# Fitting a minibinder to a Dietzia VapC toxin

A tryptophan sits on a helix of this target, a VapC family toxin from a type II toxin-antitoxin system in Dietzia. Around it lie alanines, leucines and a proline, with charged residues at the edges. A 64-residue minibinder meets this surface mainly with its strands.

Target sequence: MTVLLDTHLILWWMSGSPGVGPRSRALLSSSPSRYCSAVSIWEIALKKSRGKLDVVDGFEDQIPSMGMTHLPIDATHAAAVSAVSLPHRDPFDQLLVAQAQVDGLRLLTADAAILSAGLEFVLDARE

Starting binder: GYFLFKFEGASAAFVVYKDGDEDDLDVFLLFPDNTAVHIDSDGKTKTMNIDFDEAMRLVKKKAQ

The two are predicted to dock like this:
């Protein structure tokens, strides 16, 4: 099954941090693709521009060499945000959930707010 | 204020915010076919058919 990574997991994957549980590691190694959404690239770029995150310029070019696949968004994903119900108002999280739902992907995350929504296609990265 | 980004799949992405409130964001996404989607701070969406210059004008007006 194909997996969409949330922004935190992408940063972890880029840094080699061992923040992912054993079930999630097995899923990631057996999946044909690990998707990196354009939404996450946008969020990283925004945080970098605001001084909140230290990443190199051009980091997005390294995504394929790290075993992830870029996934673009379109207007269908953006419009689907109105069907997303999350306990917080983070537009990046809303867009990621909307994209996973529309594209039939599993969203892997450790974010408690996203996990608390009880969505069937959302998987807990800590497991 | 606002930030302008370009990324794969969209012609432009704008994040509109009030200074000191990073949790209350409006987002405008403009796609190559001049479809634009506005996501307000409540997560409600509105689809529009506007070009980049008109999208920029709307974003600047809302950022005031």
């Amino acid at each position: 099954m194909t997996v969409l990574l949330d922004t935190h997991l992408i940063l972890w994957w880029m840094s080699g941090s061992p923040g992912v549980g054993p079930r999630s590691r097995a899923l990631l190694s057996s999946s044909p693709s690990r998707y990196c959404s354009a939404v996450s690239i946008w969020e990283i770029a925004l945080k970098k521009s605001r001084g909140k995150l230290d990443v190199v310029d051009g980091f997005e070019d390294q995504i394929p060499s790290m075993g992830m696949t870029h996934l673009p968004i379109d207007a269908t994903h953006a419009a689907a945000v109105s069907a997303v119900s999350l306990p917080h108002r983070d537009p990046f999280d809303q867009l990621l959930v909307a994209q996973a739902q529309v594209d039939g992907l599993r969203l892997l995350t450790a974010d408690a707010a996203i996990l608390s929504a009880g969505l069937e296609f959302v998987l807990d990265a800590r497991e | 204020g606002y930030f302008l980004f370009k990324f794969e799949g969209a012609s432009a992405a704008f994040v509109v915010y009030k200074d000191g409130d990073e949790d209350d964001l409006d987002v405008f996404l403009l796609f190559p076919d001049n479809t634009a989607v506005h996501i307000d701070s409540d997560g409600k969406t509105k689809t529009m058919n506007i070009d980049f210059d008109e999208a920029m004008r709307l974003v600047k007006k809302k950022a005031q």

The structures and binding effects here are model predictions, and experiments might show something different. Each trial modifies the template, the best design so far. Substituted residues always belong to the binder, and the partners they touch to the target.

Trial 1. F7W/F31R/S41Q/T45W. F7 packs against target A38, W42 and I73, and F31 covers I73, D74, A75 and A78. S41 grazes R89, while T45 rests on V81 and S82. Computed binding goes down sharply, and no reliable complex emerges. Extra bulk and a charge on a mostly nonpolar patch are both plausible causes.

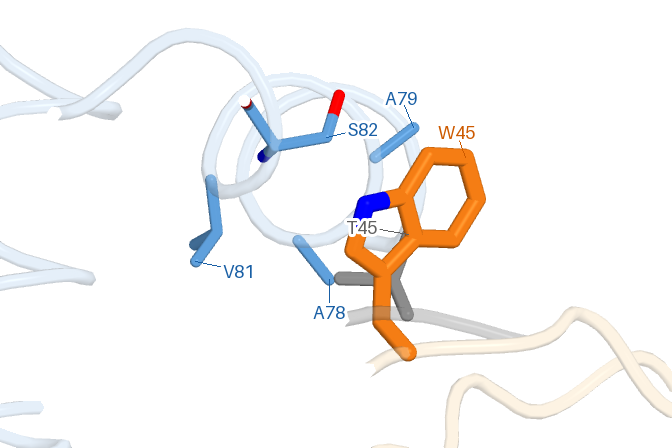
T45W near target A79, V81 and S82, with the old side chain gray, the new one orange and the target's residues blue. In every panel, a dashed line is a polar contact in that particular model; the text counts only contacts that most of the models share.

Trial 2. F7L/F14L/F31V/V37M. Besides the F7 and F31 sites, this alters F14, which brushes target W42, and V37, which lies on A78. The variant is predicted to bind far more weakly, with no dependable pose. Trading phenylalanines for smaller side chains may leave too little surface covered.

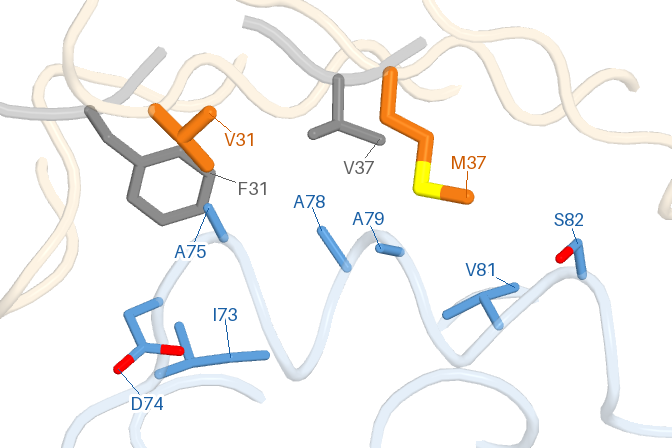
F31V and V37M near target I73, A75 and A78.

Trial 3. F5E/G9K/A13R/F31L. F5 and A13 both touch target W42, with F5 also reaching A45. G9 has no lasting partner, and F31 occupies the patch around A75. The set is predicted to be strongly deleterious. Its placement is uncertain, perhaps because new charges flank the tryptophan just as the F31 ring disappears.

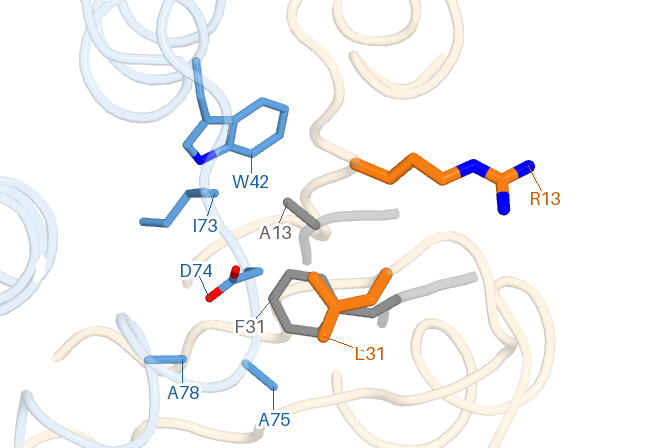
F31L and A13R near target W42, I73 and A75.

Trial 4. G9L/A10I. Neither original residue contacts the target consistently. The result is inferior by the score. L9 reaches target P72 and I10 reaches I73, but binder F7 loses A38. The added packing may come at the cost of disturbing the turn, where glycine allows unusual backbone angles.

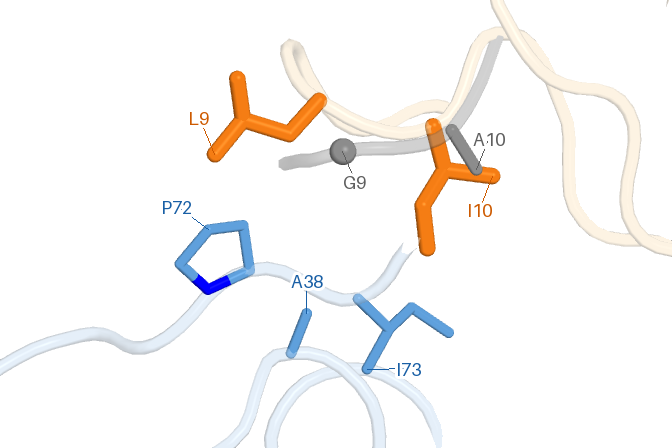
G9L and A10I near target A38, P72 and I73.

Trial 5. F3I/F5D. F3 leans on target L46, and F5 on W42 and A45. The pair is predicted to be neutral, so the template stays. I3 keeps L46, D5 hydrogen-bonds to W42, and binder E8 gains a backbone hydrogen bond with target I73. These may offset losses elsewhere, including the salt bridge from binder D42 to target R89.

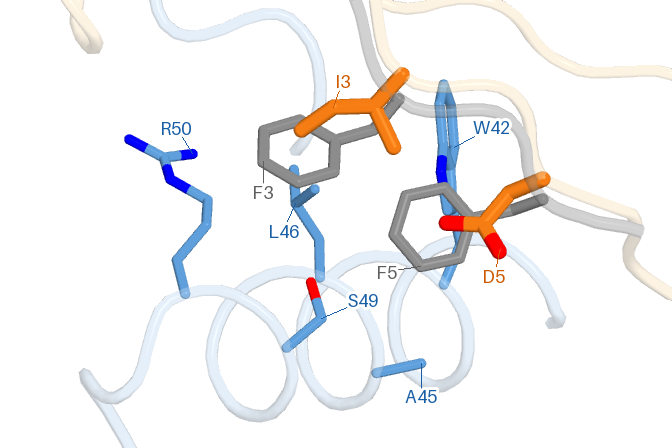
F5D and F3I near target W42, A45 and L46.

Trial 6. L29W/T45D. L29 touches target W42 and L95, while T45 meets V81 and S82. Computed binding drops steeply, leaving no trustworthy pose. Tryptophan may be too large for the leucine's space, or aspartate may be costly to bury against a valine.

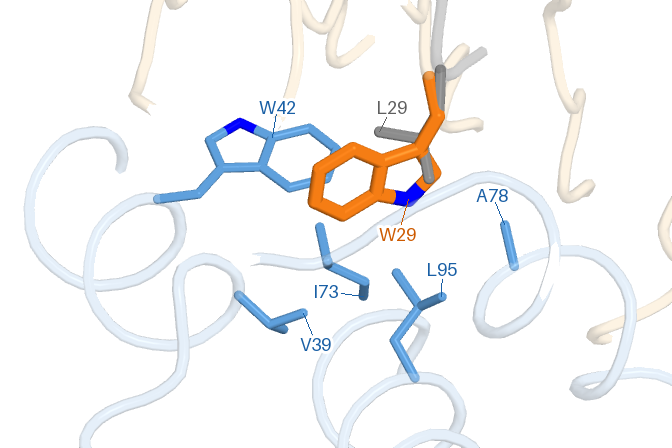
L29W near target W42, I73 and L95.

Trial 7. V15P/Y17N/E22K/L29K. V15 contacts target W42 and L46, Y17 skims R50, E22 forms salt bridges with R50 and K52, and L29 sits against W42 and L95. By the score the variant is far inferior, and it cannot be placed with confidence. Likely liabilities include a proline in a strand, a reversed charge and a lysine among hydrophobic residues.

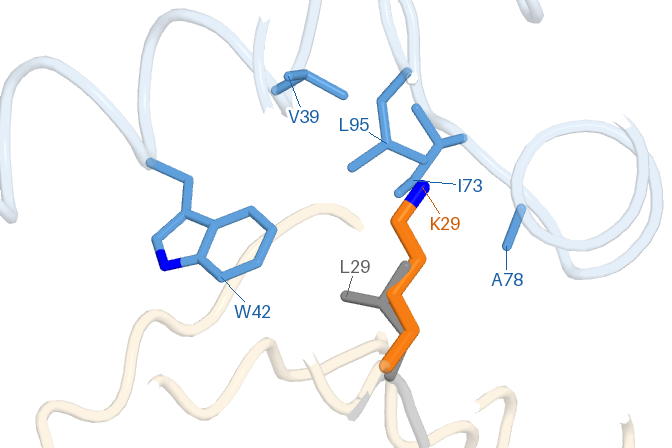
L29K, laid onto the template's pose, near target W42 and L95.

Trial 8. F7L/G9F/D23S/F31M. F7 and F31 flank target I73, G9 is free, and D23 just reaches R89. Weaker binding is predicted. L7 retains only W42, while F9 takes over A38 and I73. S23 has no steady partner, M31 holds only D74 and A75, and binder L29 loses L95. The new ring apparently cannot make up for the packing lost.

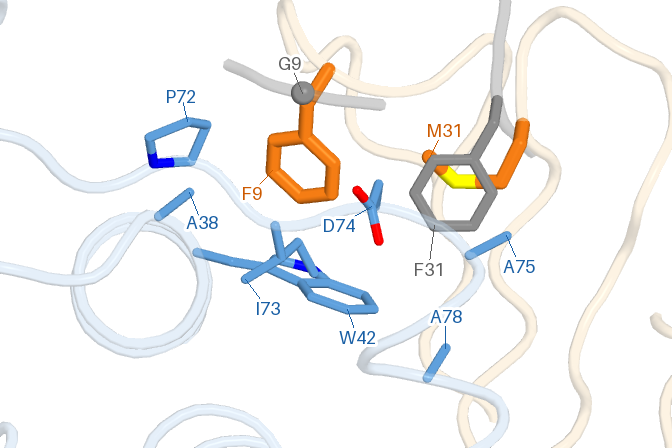
F31M and G9F near target A38, I73, D74 and A75.

Trial 9. F3D/V27L. F3 touches target L46, and V27 touches W42 and P91. Computed binding goes up, making this the new template. D3 largely lets go of L46, but the longer L27 extends to F92, and binder D24 gains a salt bridge with target R89. An acid near target R50 could also help, so neither substitution can take sole credit.

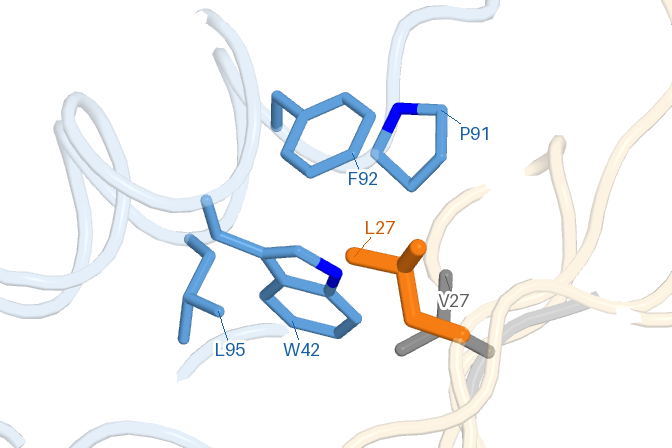
V27L near target W42, P91 and F92.

Trial 10. F5H/A10F/L29E/I39L. In this template F5 contacts target W42, A45 and L46, and A10 is unengaged. L29 meets W42 and I73, and I39 meets A78, V81 and L95. The combination is predicted to be severely deleterious, with no convincing complex. Burying glutamate at position 29 is a likely problem, though it is not tested alone.

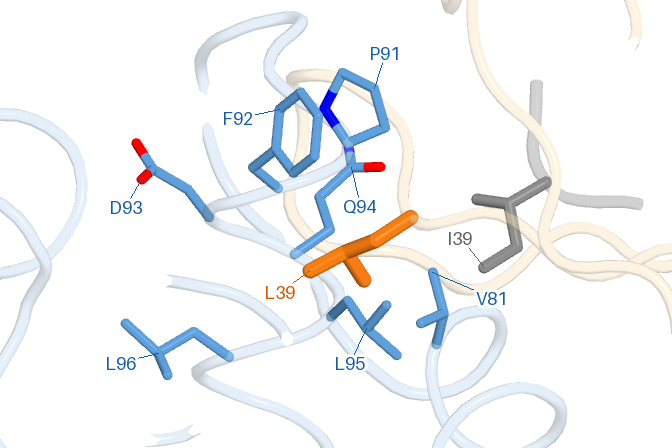
I39L, laid onto the template's pose, near target V81 and L95.

Trial 11. L27E/S41A. L27 lies against target W42, P91 and F92, while S41 hydrogen-bonds to R89. Computed binding goes down. E27 no longer reaches F92, A41 only grazes R89, and binder D24 loses its salt bridge. Poorer nonpolar packing and a looser hold on the arginine probably outweigh a new bridge from binder D3 to target R50.

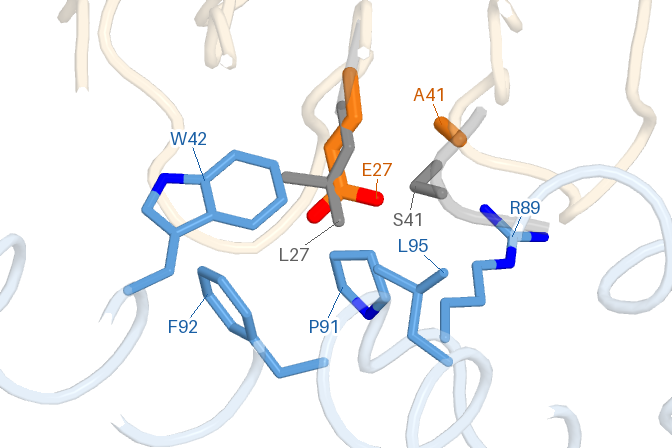
L27E and S41A near target W42, R89, P91 and F92.

Trial 12. E8R/A12I/F14Q/L27V. E8 lightly touches the target around H70 and I73, A12 has no regular contact, F14 brushes W42, and L27 spans W42, P91 and F92. The variant is predicted to bind more tightly and becomes the template. R8 settles against H70, and Q14 meets L46 and hydrogen-bonds to R50. I12 takes up W42 and F92, which may be why the shorter V27 can make do with P91. Binder F7 moves off W42 and I73 toward target I41, and D3 forms a salt bridge with R50.

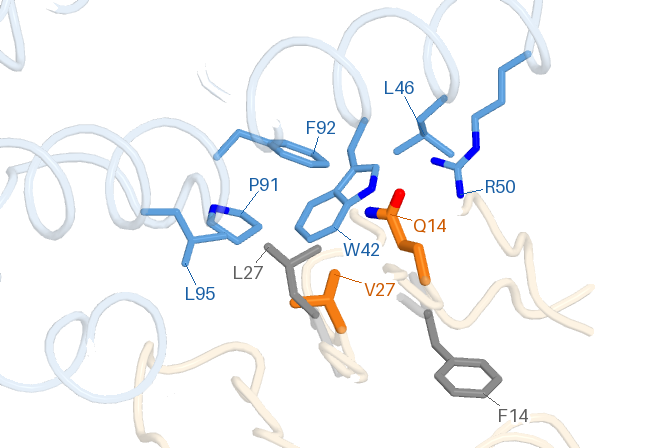
L27V and F14Q near target W42, L46, R50 and P91.

Trial 13. F7V/R8H/L29G/T35P. F7 now contacts target A38, I41, E60 and H70, with R8 also on H70. L29 touches W42, A78 and L95, and T35 rests on A75. Computed binding falls a long way, and the pose is unresolved. Smaller side chains probably leave gaps, while glycine and proline can destabilize strands.

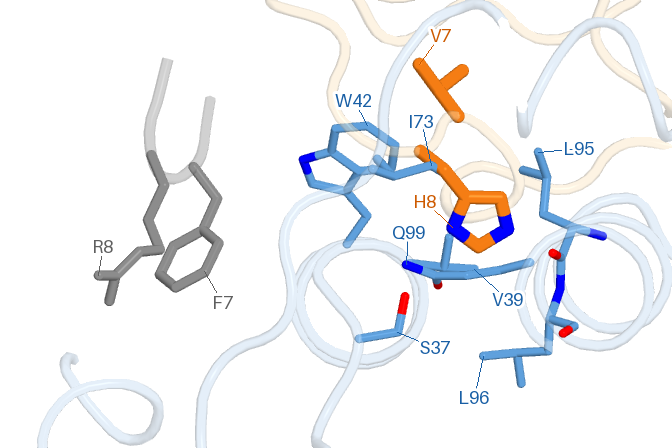
F7V and R8H, laid onto the template's pose, with target V39, W42 and I73.

Trial 14. I12A/I39V. I12 packs against target W42 and F92, and I39 against V81 and L95. Much weaker binding is predicted. A12 keeps W42 but loses F92, V39 scarcely reaches A78 and V81, and binder V27 slips off P91. Removing only a few carbons seems to loosen this hydrophobic cluster, though the cost cannot be divided between the substitutions.

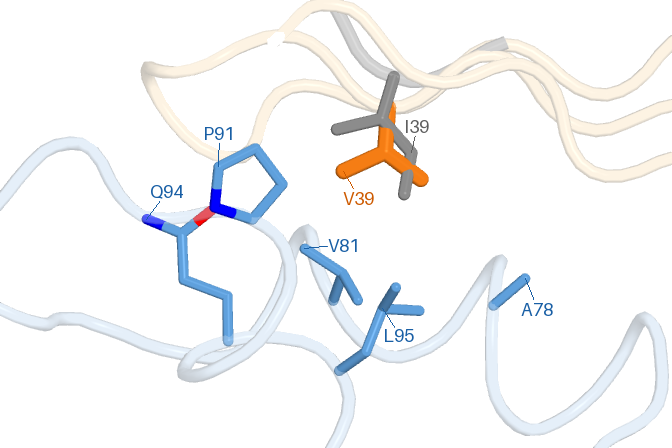
I39V near target A78, V81 and L95.

Trial 15. A10K/Q14R. A10 now touches target W42, while Q14 contacts L46 and hydrogen-bonds to R50. The pair is greatly inferior by the score and yields no credible pose. Lysine may crowd the tryptophan, and arginine may fit poorly beside the like-charged R50.

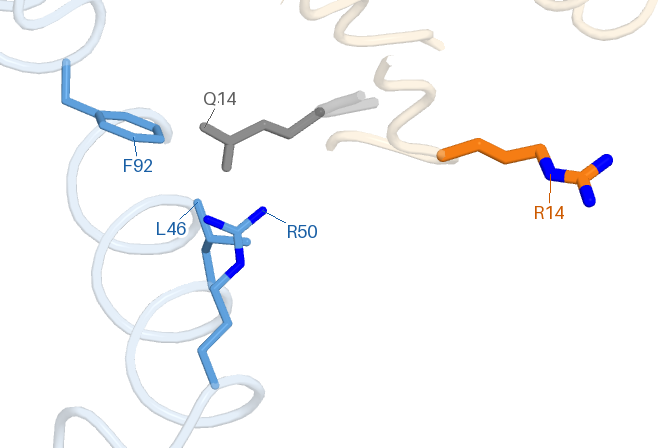
Q14R, laid onto the template's pose, near target L46, R50 and F92.

Trial 16. F7K/R8Y/L25M/I39V. F7 and R8 share target H70, with F7 also covering A38, I41 and E60. L25 touches P91, and I39 touches V81 and L95. Computed binding goes down heavily. The binder shifts: K7 forms a salt bridge with D61, Y8 hydrogen-bonds to it, and M25 adds F92. However, V39 loses L95 and binder D3 leaves L46 and R50. The new polar contacts seem a poor exchange for the earlier fit.

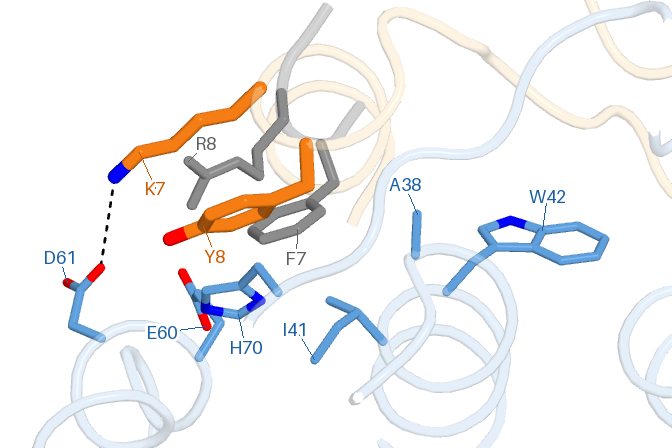
F7K and R8Y near target E60, D61 and H70.

Trial 17. F5M/R8Q. F5 lies along target A45, L46 and S49, and R8 against H70. Computed binding is essentially unchanged, and the template is kept. M5 contacts W42, A45 and L46, while Q8 nearly leaves H70. Either both changes matter little or their effects cancel.

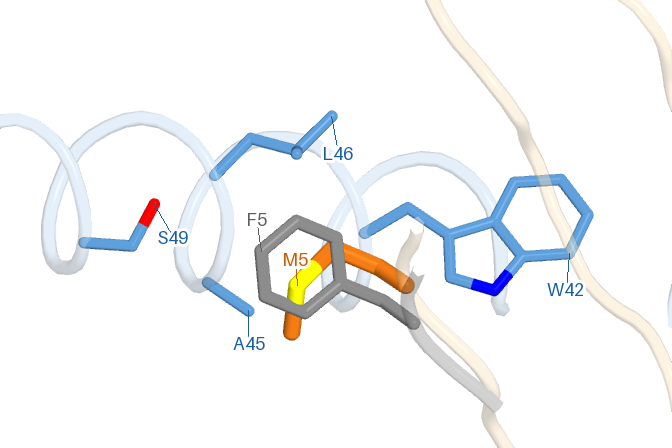
F5M near target W42, A45 and L46.

Trial 18. F5M/Q14K/L25D/D42H. F5 touches target A45, L46 and S49, Q14 engages L46 and R50, L25 rests on P91, and binder D42 forms a salt bridge with R89. The set is predicted to be beneficial and is carried forward. M5 packs against W42 and L46, and K14 reaches F92 despite lying near the positive R50. D25 and H42 only skim R89, and binder I12 loses F92. These contacts do not readily explain the gain.

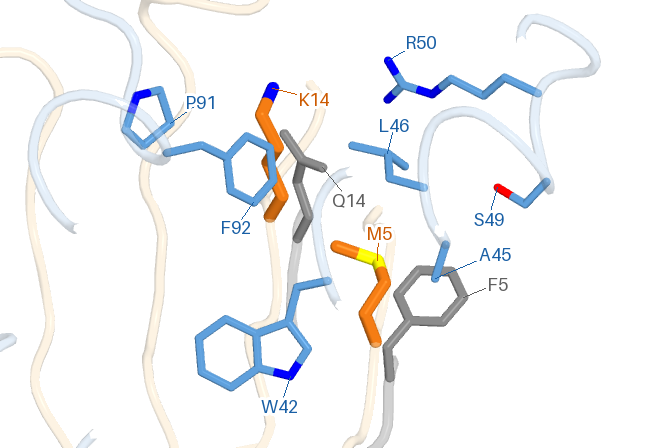
F5M and Q14K near target W42, L46, R50 and F92.

Trial 19. K6Q/D23P/D25L/F31M. K6 grazes target W42, D23 lies against R89 and the like-charged D90, and D25 brushes R89. F31 still covers I73, D74, A75 and A78. The variant is far inferior by the score, without a reliable pose. Losing the ring may open that patch, and proline may distort the loop.

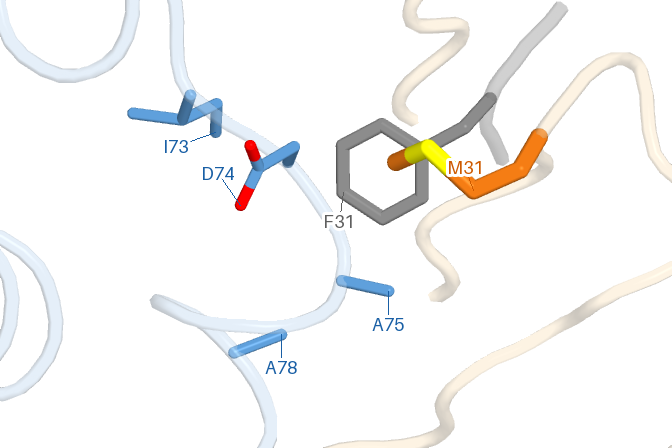
F31M near target I73, D74, A75 and A78.

The best design overall comes from trial 18 and differs from the start by F3D/F5M/E8R/A12I/F14K/L25D/D42H. Its interface is modelled with confidence, and it is predicted to bind far more tightly than the starting binder.

Final binder: GYDLMKFRGASIAKVVYKDGDEDDDDVFLLFPDNTAVHIDSHGKTKTMNIDFDEAMRLVKKKAQ

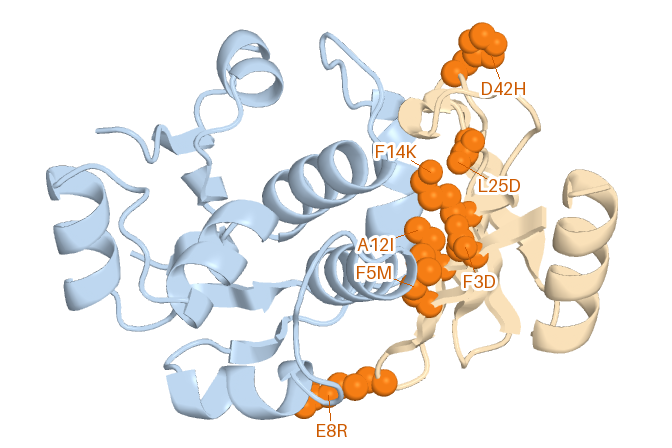
The final complex, with the target pale blue, the binder pale orange and side chains that differ from the start as orange spheres.

The predictions favor a fitted, nonpolar cover for target W42 and its neighbors, supplied by binder M5, A10, I12 and L29. They favor phenylalanine at binder position 7, near target A38, I41 and H70, and at 31, over I73 to A78. Leucine at 29 and isoleucine at 39 suit the surface around target L95, and a small threonine at 45 suits V81 and S82. Every variant altering position 7, 29, 31, 39 or 45 is predicted to bind more weakly, although always with other substitutions present. Position 27, against target P91, accepts valine or leucine depending on its neighbors.

At the rim, the predictions favor acidic binder residues at 3 and 22 for target R50 and K52, while positions 5, 8 and 14 allow more variety. They argue against charges in the hydrophobic center, oversized or shortened core side chains, and prolines in the strands.